# Editing a Nanobody Against the Molybdopterin Synthase Sulfur Carrier Subunit

The target is the molybdopterin synthase sulfur carrier subunit from Archaea; the sequence shown may be one domain of it. Both chains are numbered sequentially from the first residue shown.

Target sequence: MDFQVHCESAVSGPDRSERRAIIVRVLFFGPLAESLGERQVEIPLEFGTTIAQLIERLGLDDFVSGGLRVAIDGNLVNEFDSAIKDSSELAFLPPVSGG

Starting nanobody sequence: QVQLVESGGGLVQAGGSLRLSCAASGNIYRLNEMGWYRQTPGSQRELVATIFGWLTGRAGNTNYVDSVKGRFTISGDNAKNTVYLQMSSLKPEDTAVYYCNLMKFGATPEGAGDYWGQGTQVTVSS

The two are predicted to dock like this:
């Protein structure tokens, strides 16, 4: 049993030893937003996290394979292997249909 | 503020089982990722298991390091704001301090952040 009286080691803010200093805005649209119950969140990420890693971590691989599109700062992307920059805005957009 | 309270560590024989608990309290955003990391002296903290979206009513998206797949199971209990790590078939190599982590999502950049518990020792004797 841990007898320490301290509750937690850190409040909000980057931990320099772990390099979790970037914060990105993520937008969810369509069925994904309905499923998660959120349309917009701020997510802390490690420096160097790629779009592909974020997709896997959030469990979105099947949605993207099913036609969900990804945009960064308003620009659609076709390659997911680049690092996400601090303060980027990522959007997970529904497939184009009916139009 | 966020508080993470870990419990369930201890001494166990190889082949045994333990269940770690991490109770989260305070201003927790509904979307978040929680998980367990472990560390031995002189090494960097290693990911063990994570669960994303466990408070949304979905089953949660889980991830595990390869060395624990099939032996450890992470799960969440929405009613208790608690995440569990069920550890089975424990090996001496699993001996470490286990830390609970919350990657807190937020409505603003200032509300998002990374929180850690103080750690609980797991010791597996051969």
């Amino acid at each position: 049993m841990d007898f320490q009286v301290h509750c937690e080691s850190a409040v909000s803010g980057p931990d320099r030893s772990e390099r979790r200093a970037i914060i990105v805005r993520v937008l969810f649209f369509g069925p994904l937003a309905e499923s998660l119950g959120e349309r917009q969140v701020e997510i802390p990420l490690e420096f160097g996290t790629t779009i592909a890693q974020l997709i896997e971590r959030l469990g979105l691989d099947d949605f993207v394979s099913g036609g969900l599109r990804v945009a960064i700062d308003g620009n659609l992307v076709n390659e997911f292997d680049s690092a996400i920059k601090d303060s980027s805005e990522l959007a997970f957009l529904p497939p184009v249909s009916g139009g | 503020q966020v508080q993470l309270v870990e419990s369930g560590g201890g001494l166990v024989q190889a082949g045994g089982s333990l269940r770690l608990s991490c109770a989260a309290s305070g201003n927790i955003y509904r979307l978040n990722e929680m998980g367990w990391y472990r560390q031995t002296p002189g090494s960097q903290r290693e990911l063990v298991a994570t669960i994303f979206g466990w408070l949304t009513g979905r089953a949660g998206n889980t991830n595990y390091v390869d060395s624990v797949k099939g032996r450890f199971t992470i799960s969440g209990d929405n009613a208790k704001n608690t995440v569990y790590l069920q550890m089975s078939s424990l090996k001496p190599e699993d001996t470490a301090v286990y830390y609970c982590n919350l990657m807190k999502f937020g409505a603003t950049p200032e509300g998002a952040g990374d929180y850690w518990g103080q750690g609980t020792q797991v010791t597996v004797s051969s």

Everything said here about structure and binding is computed from models, and none of it has been tested in the laboratory.

## R58K + K104R

The first mutant swaps one basic residue for another at two places in the binder. R58, in CDR2, lightly brushes S35 and L36 on a target helix. K104, in CDR3, makes similarly light contact with E42 and P44 on a target strand.

The pair is predicted to be beneficial, so both edits are carried forward and K58 and R104 join the working design. In the new model, K58 hydrogen-bonds to S35, while R104 touches the same two residues as K104 did. The binder also shifts slightly, and its Y29 no longer rests against the target's E38. The new hydrogen bond may help, but the edits came together and neither can be given the credit.

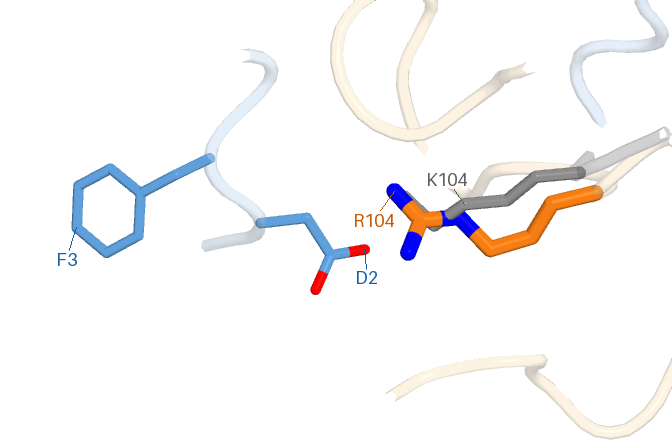
K104R in CDR3, with the old side chain in gray, the new one in orange and the target's residues, D2 and F3, in blue. Only one of the repeated predictions is pictured each time, with dashes for its possible hydrogen bonds; the discussion ignores those that don't recur across predictions.

## F52E + E110N

F52 sits in CDR2, where its aromatic ring lies against the target's L36 and L58, two greasy helix residues. E110, in CDR3, has no steady contact with the target. This mutant makes the first residue acidic and turns the second into a neutral amide.

Predicted affinity falls sharply, and the working design stays as it was. The model gives no reliable placement for this mutant, so there are no new contacts to interpret. A likely reason is that a charged glutamate is poorly suited to a spot lined by two leucines, though E110N is not separated from it here.

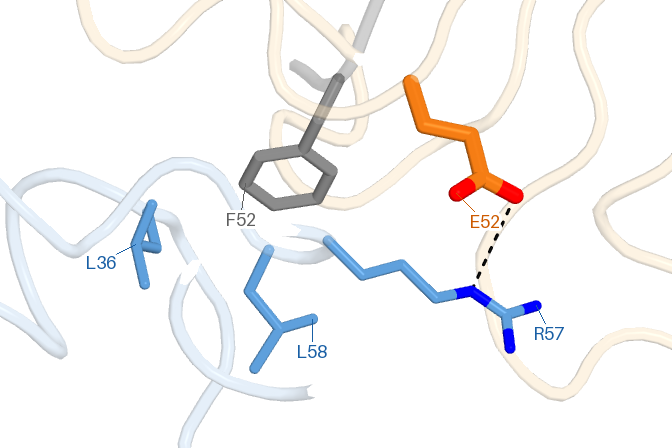
F52E in CDR2, drawn with target residues L36, R57 and L58.

## M103E + G111E

Both edits add a negative charge to CDR3. M103 rests against the target's P44, and G111 has no steady contact. Several target arginines lie within reach of this loop.

The mutant is a poorer predicted binder than the working design, and neither edit is kept. That may surprise, because E103 forms salt bridges with R16, R19, R20 and R57 of the target. E111 still touches nothing steadily. Meanwhile the pose moves: the binder's F52 loses L36, its F105 loses L58, and its R30 loses a hydrogen bond to the backbone of L36. One inference is that the new charge pairs do not repay the lost nonpolar contact.

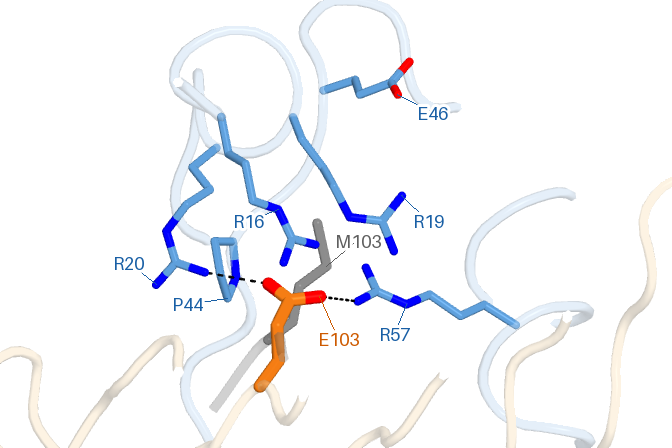
M103E in CDR3, drawn with target residues R16, R19, R20, P44, E46 and R57.

## M103N

Here position 103 changes alone. The working design still has M103, a flexible, nonpolar side chain lying against P44. Asparagine is shorter and polar.

The predicted effect is positive, and N103 enters the working design. The N103 side chain hydrogen-bonds to the backbone of P44 while still resting against that proline, and it also contacts R20. After a shift in pose, three other binder residues reach R20 as well: Y37 and N101 by hydrogen bonds, and D114 by direct contact. Asparagine probably suits this place because it can satisfy a polar backbone group without giving up contact with the proline.

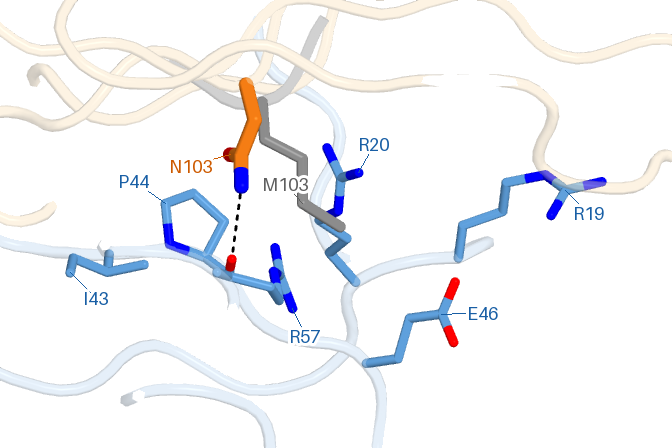
M103N in CDR3, drawn with target residues R19, R20, I43, P44, E46 and R57.

## N103Y + D114Y

This mutant places two tyrosines in CDR3. N103 now holds the backbone of P44 and touches R20. D114 carries a negative charge and forms a salt bridge with R20.

Together the edits are predicted to be strongly deleterious, and the working design keeps N103 and D114. No dependable pose emerges, so what the tyrosines would touch is unknown. Two things may contribute: tyrosine is much bulkier than asparagine, and D114Y removes the charge that pairs with R20. The mutant does not show which matters more.

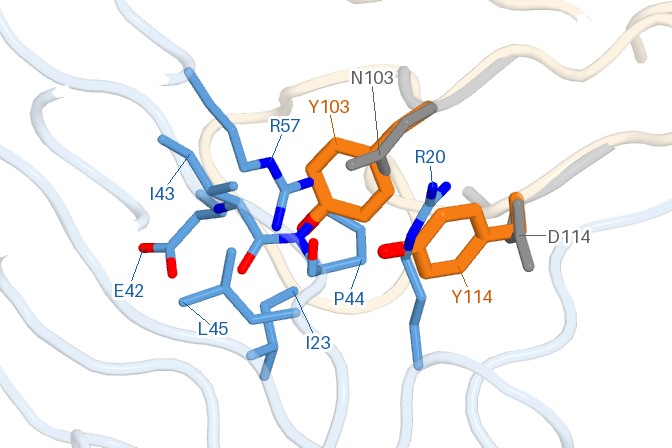
N103Y and D114Y, laid onto the earlier design's pose, with target residues R20, I23, E42, I43, P44, L45 and R57.

## N103G + R104P

Next, N103 loses its side chain altogether, and its neighbor R104 becomes proline, which restricts the backbone. Before the change, N103 contacts R20 and P44 and hydrogen-bonds to the backbone of P44. R104 only grazes E42 and P44.

The mutant is a far poorer predicted binder, and neither edit is carried forward. Again the model cannot place the binder with confidence. Glycine has no side chain with which to make the asparagine's contacts, which is a plausible part of the loss. Proline's stiffness may be another part, and this pair cannot tell them apart.

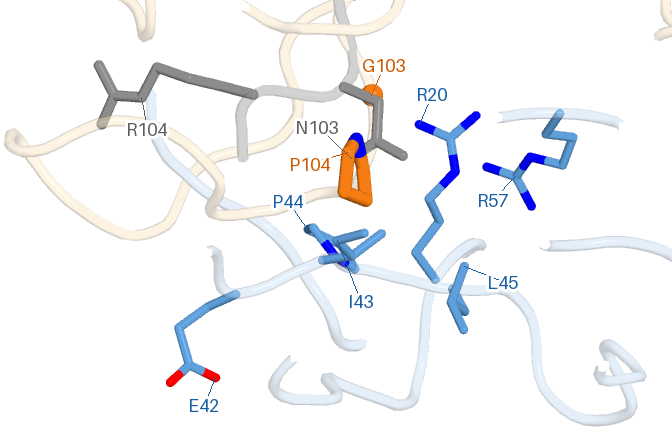
N103G and R104P, laid onto the earlier design's pose, with target residues R20, E42, I43, P44, L45 and R57.

## L31I + N103K

L31, in CDR1, nestles against the target's L36 and E38. Isoleucine has the same size and greasiness but a different branching. At 103, the asparagine that holds P44 and touches R20 becomes a positively charged lysine.

Predicted affinity drops by a large margin, and both original residues stay. There is no trustworthy pose to read. Lysine would bring positive charge toward R20, which is also positive, so repulsion is a reasonable suspicion. Whether L31I does any harm of its own remains open.

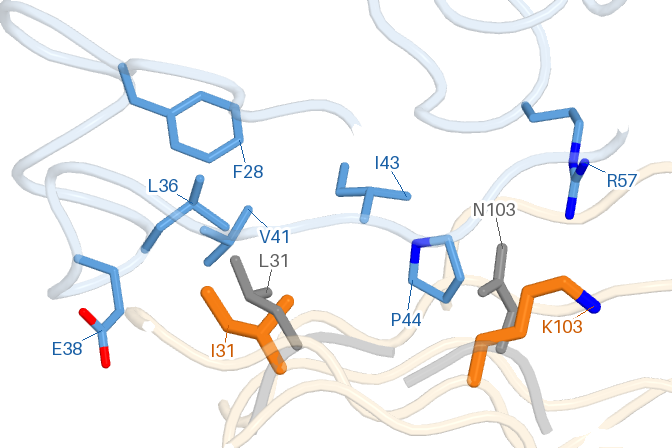
L31I and N103K, drawn with target residues F28, L36, E38, V41, I43, P44 and R57.

## K58R

This edit returns position 58 in CDR2 to the arginine of the starting nanobody, while the rest of the working design is unchanged. K58 at this point only skims S35.

The change is predicted to be neutral, so lysine stays. R58 hydrogen-bonds to S35 in a slightly shifted pose, yet the prediction hardly moves. Lysine and arginine are both long and positively charged, which may be why this place accepts either.

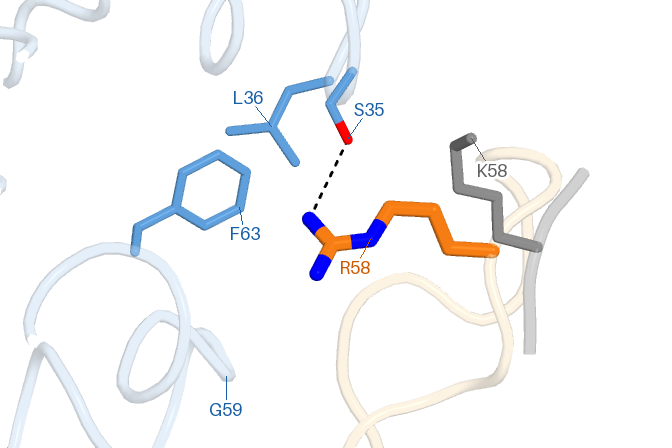
K58R in CDR2, drawn with target residues S35, L36, G59 and F63.

## F52K

Position 52 changes again, this time alone. F52 still covers L36 and L58, and the edit replaces its ring with a long, positively charged chain.

The predicted effect is strongly negative, and F52 remains. The model finds no settled arrangement for the mutant. Since F52K stands by itself, the loss can be assigned to this position. As with F52E, a charge replaces an aromatic ring beside two leucines, and a mismatch in polarity is the simplest inference for both.

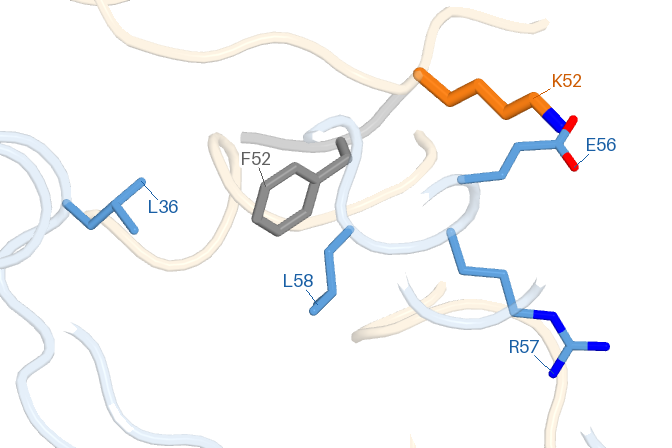
F52K in CDR2, drawn with target residues L36, E56, R57 and L58.

## N103E

Glutamate now appears at 103 without a partner edit. N103 is the residue that hydrogen-bonds to the backbone of P44 and leans on both P44 and R20. The edit trades its neutral amide for a negative charge.

This mutant is a much poorer predicted binder, and N103 is retained. On paper it gains a good deal: E103 has salt bridges with R19, R20 and R57, the binder's E33 adds one with R20, and F105 comes to rest against P44. It loses N103's contacts with P44, along with the hydrogen bond from Y37 to R20. The contact list does not fully explain so large a drop, but it suggests that attraction to arginines is no substitute for the hold on P44.

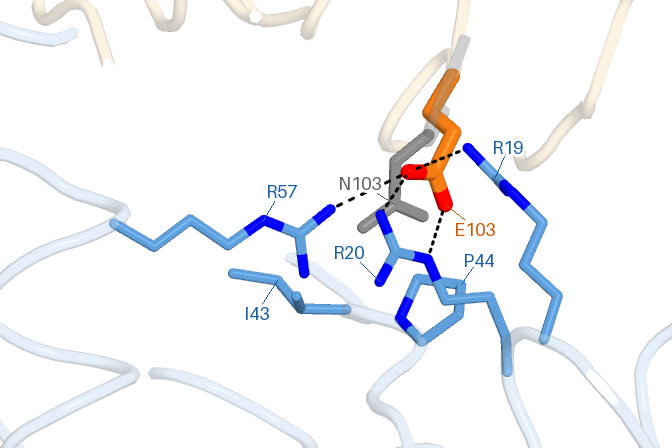
N103E in CDR3, drawn with target residues R19, R20, I43, P44 and R57.

## D114N

D114 lies near the end of CDR3, where it touches R20 and forms a salt bridge with it. Asparagine has nearly the same shape but no charge.

The edit is predicted to be deleterious, to a moderate degree, and D114 stays. N114 merely brushes S17 and P44. The pose shifts too: N103 no longer touches R20, N101 loses its hydrogen bond to R20, and the binder's R45 moves off R19. Losing the negative charge that paired with R20 is a likely contributor.

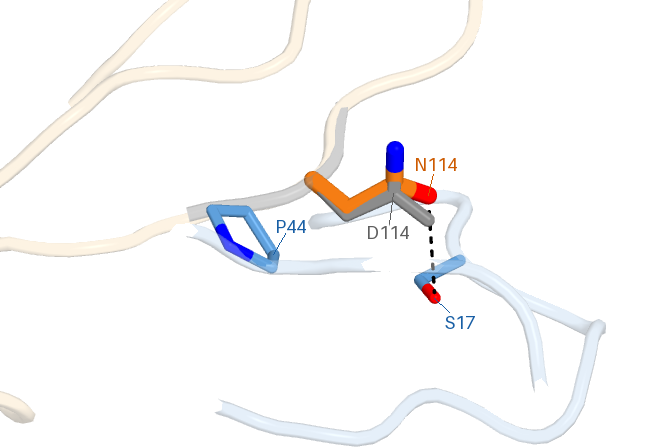
D114N in CDR3, with the old binder laid onto the new pose and target residues S17 and P44 drawn.

## E33Y

E33, in CDR1, forms a salt bridge with R57 on a target helix. Tyrosine replaces this negative charge with a large, neutral aromatic ring.

Predicted affinity falls steeply, and E33 is kept. The mutant has no well-defined pose, so nothing can be said about where the tyrosine would go. The probable cause is simple: tyrosine cannot offer R57 the negative charge that glutamate does.

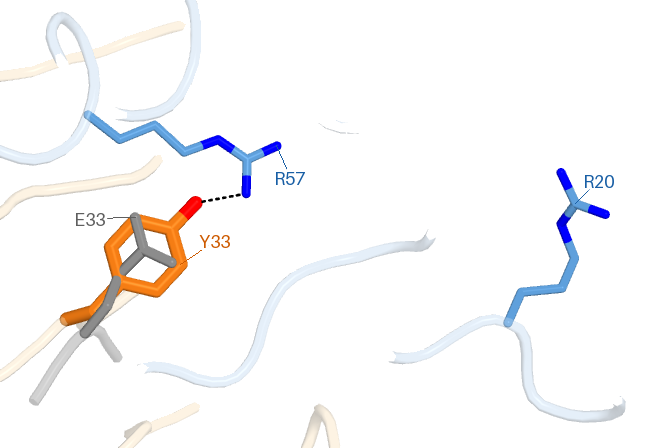
E33Y in CDR1, drawn with target residues R20 and R57.

## L102N + Y115N

Both edits put asparagine in CDR3. L102 makes only slight contact with the target's R20, and Y115 has no steady target contact in the working design.

Even so, the pair is predicted to be highly deleterious, and both residues are left alone. No confident placement results. The earlier contacts are too weak to explain the size of the loss. Perhaps these bulky side chains help the loop hold its shape, but the model does not show this, and the two edits are not separated.

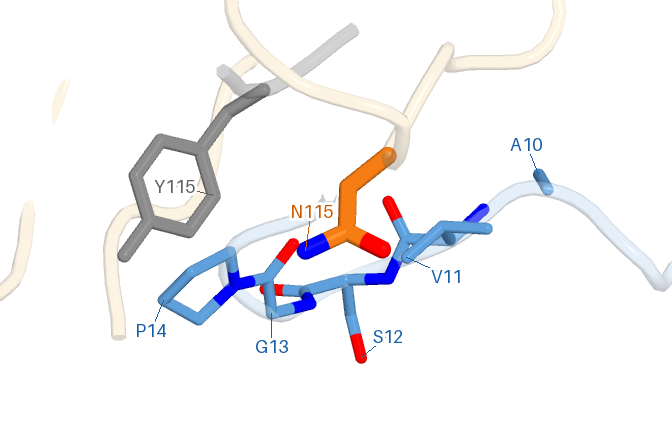
Y115N, laid onto the earlier design's pose, with target residues A10, V11, S12, G13 and P14.

## R30K + G111E

R30, in CDR1, skims the target's L36, G37 and E38. Lysine keeps its positive charge. G111, in CDR3, has no steady contact, and glutamate adds a negative charge there.

The mutant is a better predicted binder, so K30 and E111 are carried forward. Curiously, neither new residue makes a steady contact with the target. What changes is elsewhere: as the pose shifts, the binder's R45 moves away from the target's R19. Easing the repulsion between those two positive charges may help, though contact between them is lost as well. Which edit matters is unknown.

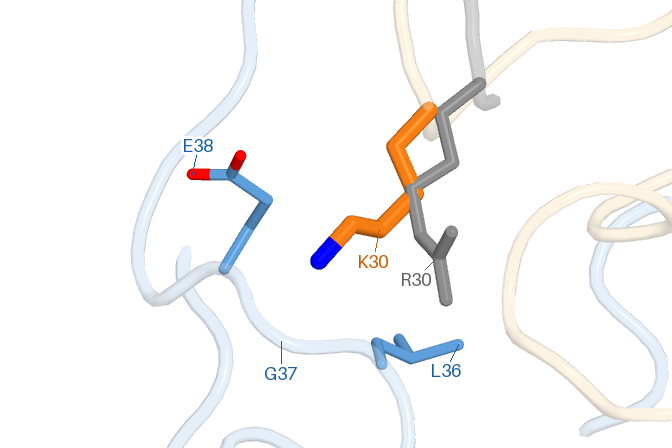
R30K in CDR1, drawn with target residues L36, G37 and E38.

## E33D

This is the most conservative change possible in charge terms. E33 pairs with R57, and aspartate carries the same negative charge on a shorter side chain.

The edit is nonetheless predicted to be severely deleterious, and E33 remains. D33 keeps the salt bridge with R57, and K30 even gains one with the target's E38. But the pose moves, and three contacts with R20 disappear: hydrogen bonds from Y37 and N101, and the touch of N103. The shorter side chain may draw the binder into a less favorable position in order to keep its partner.

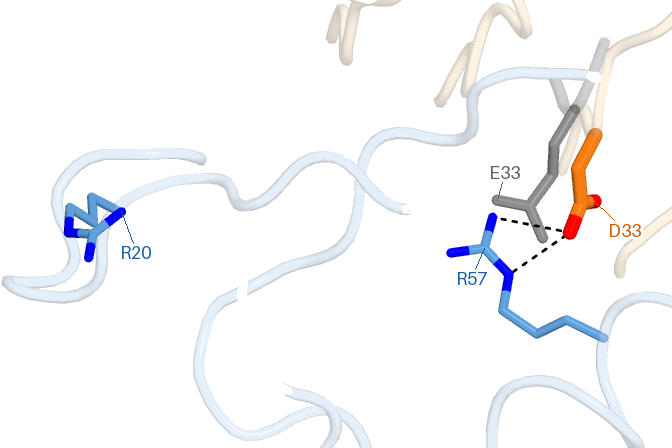
E33D in CDR1, drawn with target residues R20 and R57.

## D114N, once more

The same edit returns, now in a working design that carries K30 and E111. D114 still touches R20 and forms a salt bridge with it, and asparagine would again remove the charge.

This time the predicted effect is positive, and N114 joins the working design. N114 itself only grazes P14, D15 and P44. The gains lie elsewhere in the binder: Y29 hydrogen-bonds to E38 and rests against V41, and Y115 settles against P14. These new contacts may outweigh the lost salt bridge. Why the edit behaves differently in this setting is not clear from the contacts, but it is a useful warning that an edit's effect can depend on the residues around it.

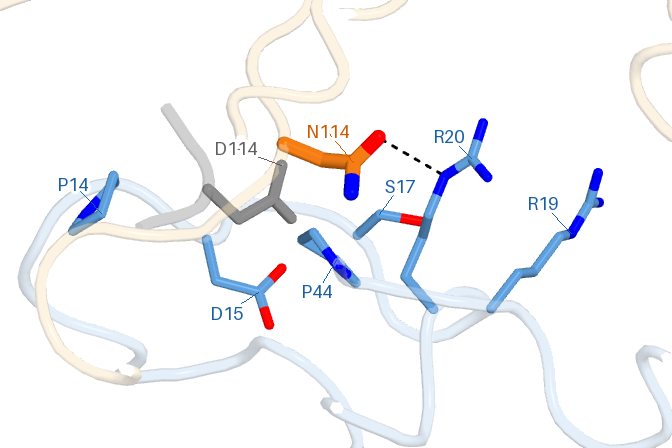
D114N in CDR3, drawn with target residues P14, D15, S17, R19, R20 and P44.

## T108M + G113W

Two small CDR3 residues become large ones. T108 lightly touches E42, and G113 lightly touches P14 and P44.

Predicted affinity declines greatly, and both small residues stay. The mutant has no reliable pose. Size is the likeliest problem, especially for tryptophan in place of glycine, where little room may be available. Still, the edits were made together, so the harm cannot be pinned on either one.

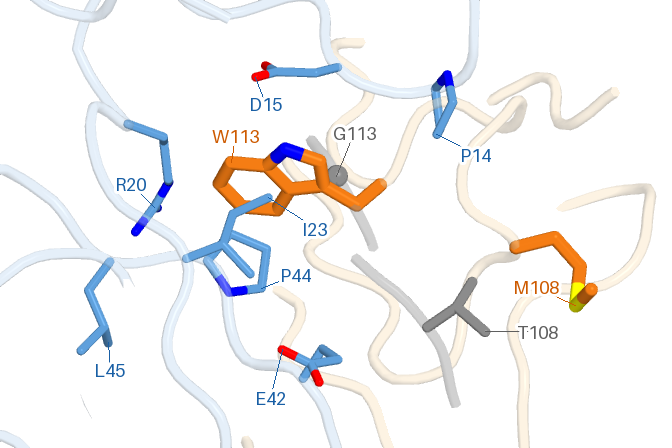
T108M and G113W, laid onto the earlier design's pose, with target residues P14, D15, R20, I23, E42, P44 and L45.

## N103G

Glycine returns to position 103, this time without the proline next door. In the current working design, N103 hydrogen-bonds to the backbone of P44 and rests against that residue.

The edit is predicted to be strongly deleterious, and N103 stays. Here there is a pose to examine. G103 only grazes P44, and support is lost at a distance: L31 leaves L36, K58 loses its hydrogen bond to S35, and N61 loses one to the backbone of E56. The missing asparagine side chain appears to matter in its own right, since no other edit is present.

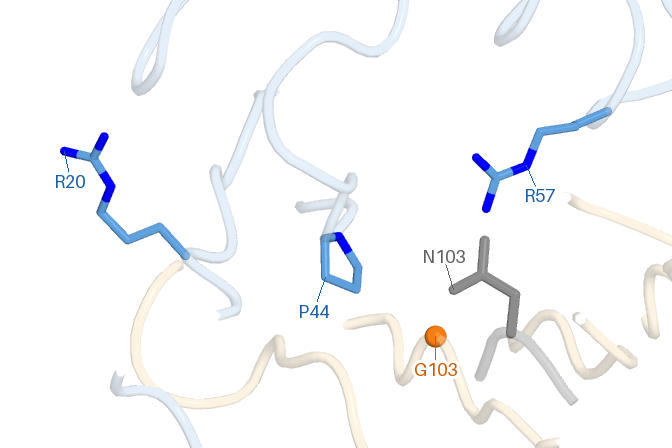
N103G in CDR3, drawn with target residues R20, P44 and R57.

## F105L + Y115M

Both edits replace an aromatic ring in CDR3 with a flexible, nonpolar chain. F105 lies against V41, I43 and L58, and Y115 now lies against P14.

The pair is a far poorer predicted binder, and neither edit is accepted. The model offers no confident placement. Leucine and methionine are still greasy, so loss of polarity match is not the issue. The shape and breadth of the aromatic rings may be, but the mutant does not show which ring counts more.

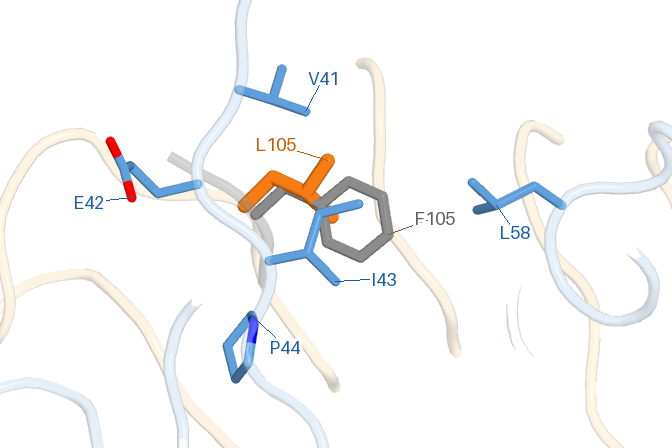
F105L, laid onto the earlier design's pose, with target residues V41, E42, I43, P44 and L58.

## The final design

The overall best is the working design as it now stands. It differs from the starting nanobody by R30K, R58K, M103N, K104R, G111E and D114N, and its predicted improvement over that start is large.

Final nanobody sequence: QVQLVESGGGLVQAGGSLRLSCAASGNIYKLNEMGWYRQTPGSQRELVATIFGWLTGKAGNTNYVDSVKGRFTISGDNAKNTVYLQMSSLKPEDTAVYYCNLNRFGATPEEAGNYWGQGTQVTVSS

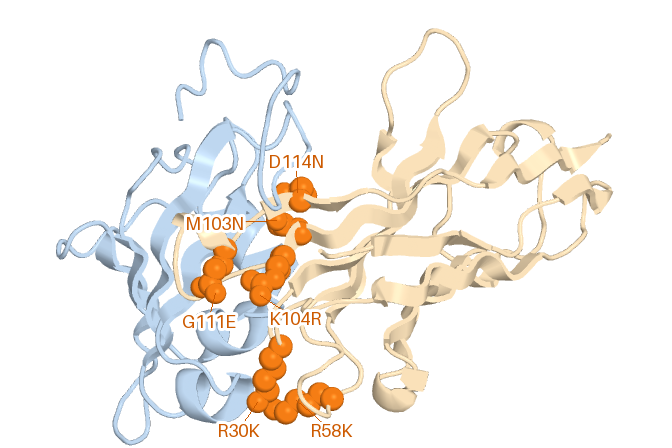
The whole final complex, with the target in pale blue, the binder in pale orange and the side chains that differ from the start as orange spheres.

## What this target wants from a binder

The predictions favor a binder that covers a greasy patch and adds a few well-placed polar contacts around it. In CDR2, position 52 wants an aromatic, nonpolar side chain against L36 and L58. Lysine alone is predicted to be very harmful there, and glutamate fares as badly alongside another edit. In CDR3, F105 covers V41, I43 and L58, and is best left aromatic until leucine is tried alone. L31 adds greasy contact with L36, but its replacement was never isolated.

Position 103 gives the clearest lesson. It favors a modest, neutral, polar side chain that can both hydrogen-bond to the backbone of P44 and rest against it. Methionine does the second but not the first, and is predicted to be weaker. Glycine does neither well. Glutamate finds several arginines and still fares far worse. Lysine and tyrosine also do badly, though only in combination with other edits.

Position 33 favors glutamate in particular. Tyrosine loses the charge facing R57, and aspartate keeps the salt bridge yet is still predicted to be much worse, so length seems to matter as well as charge.

Other places are more forgiving or less certain. Position 58 accepts lysine or arginine near S35. Position 114 depends on its surroundings, since asparagine is unfavorable in one working design and favorable in a later one. The benefits of R30K and G111E cannot be separated. Around L102, T108, G113 and Y115, the predictions favor caution, because every paired change there is expected to be costly.

The things to avoid, then, are charges against the leucines, bulk in the tight parts of CDR3, and the assumption that more salt bridges to the target's arginines must mean stronger predicted binding.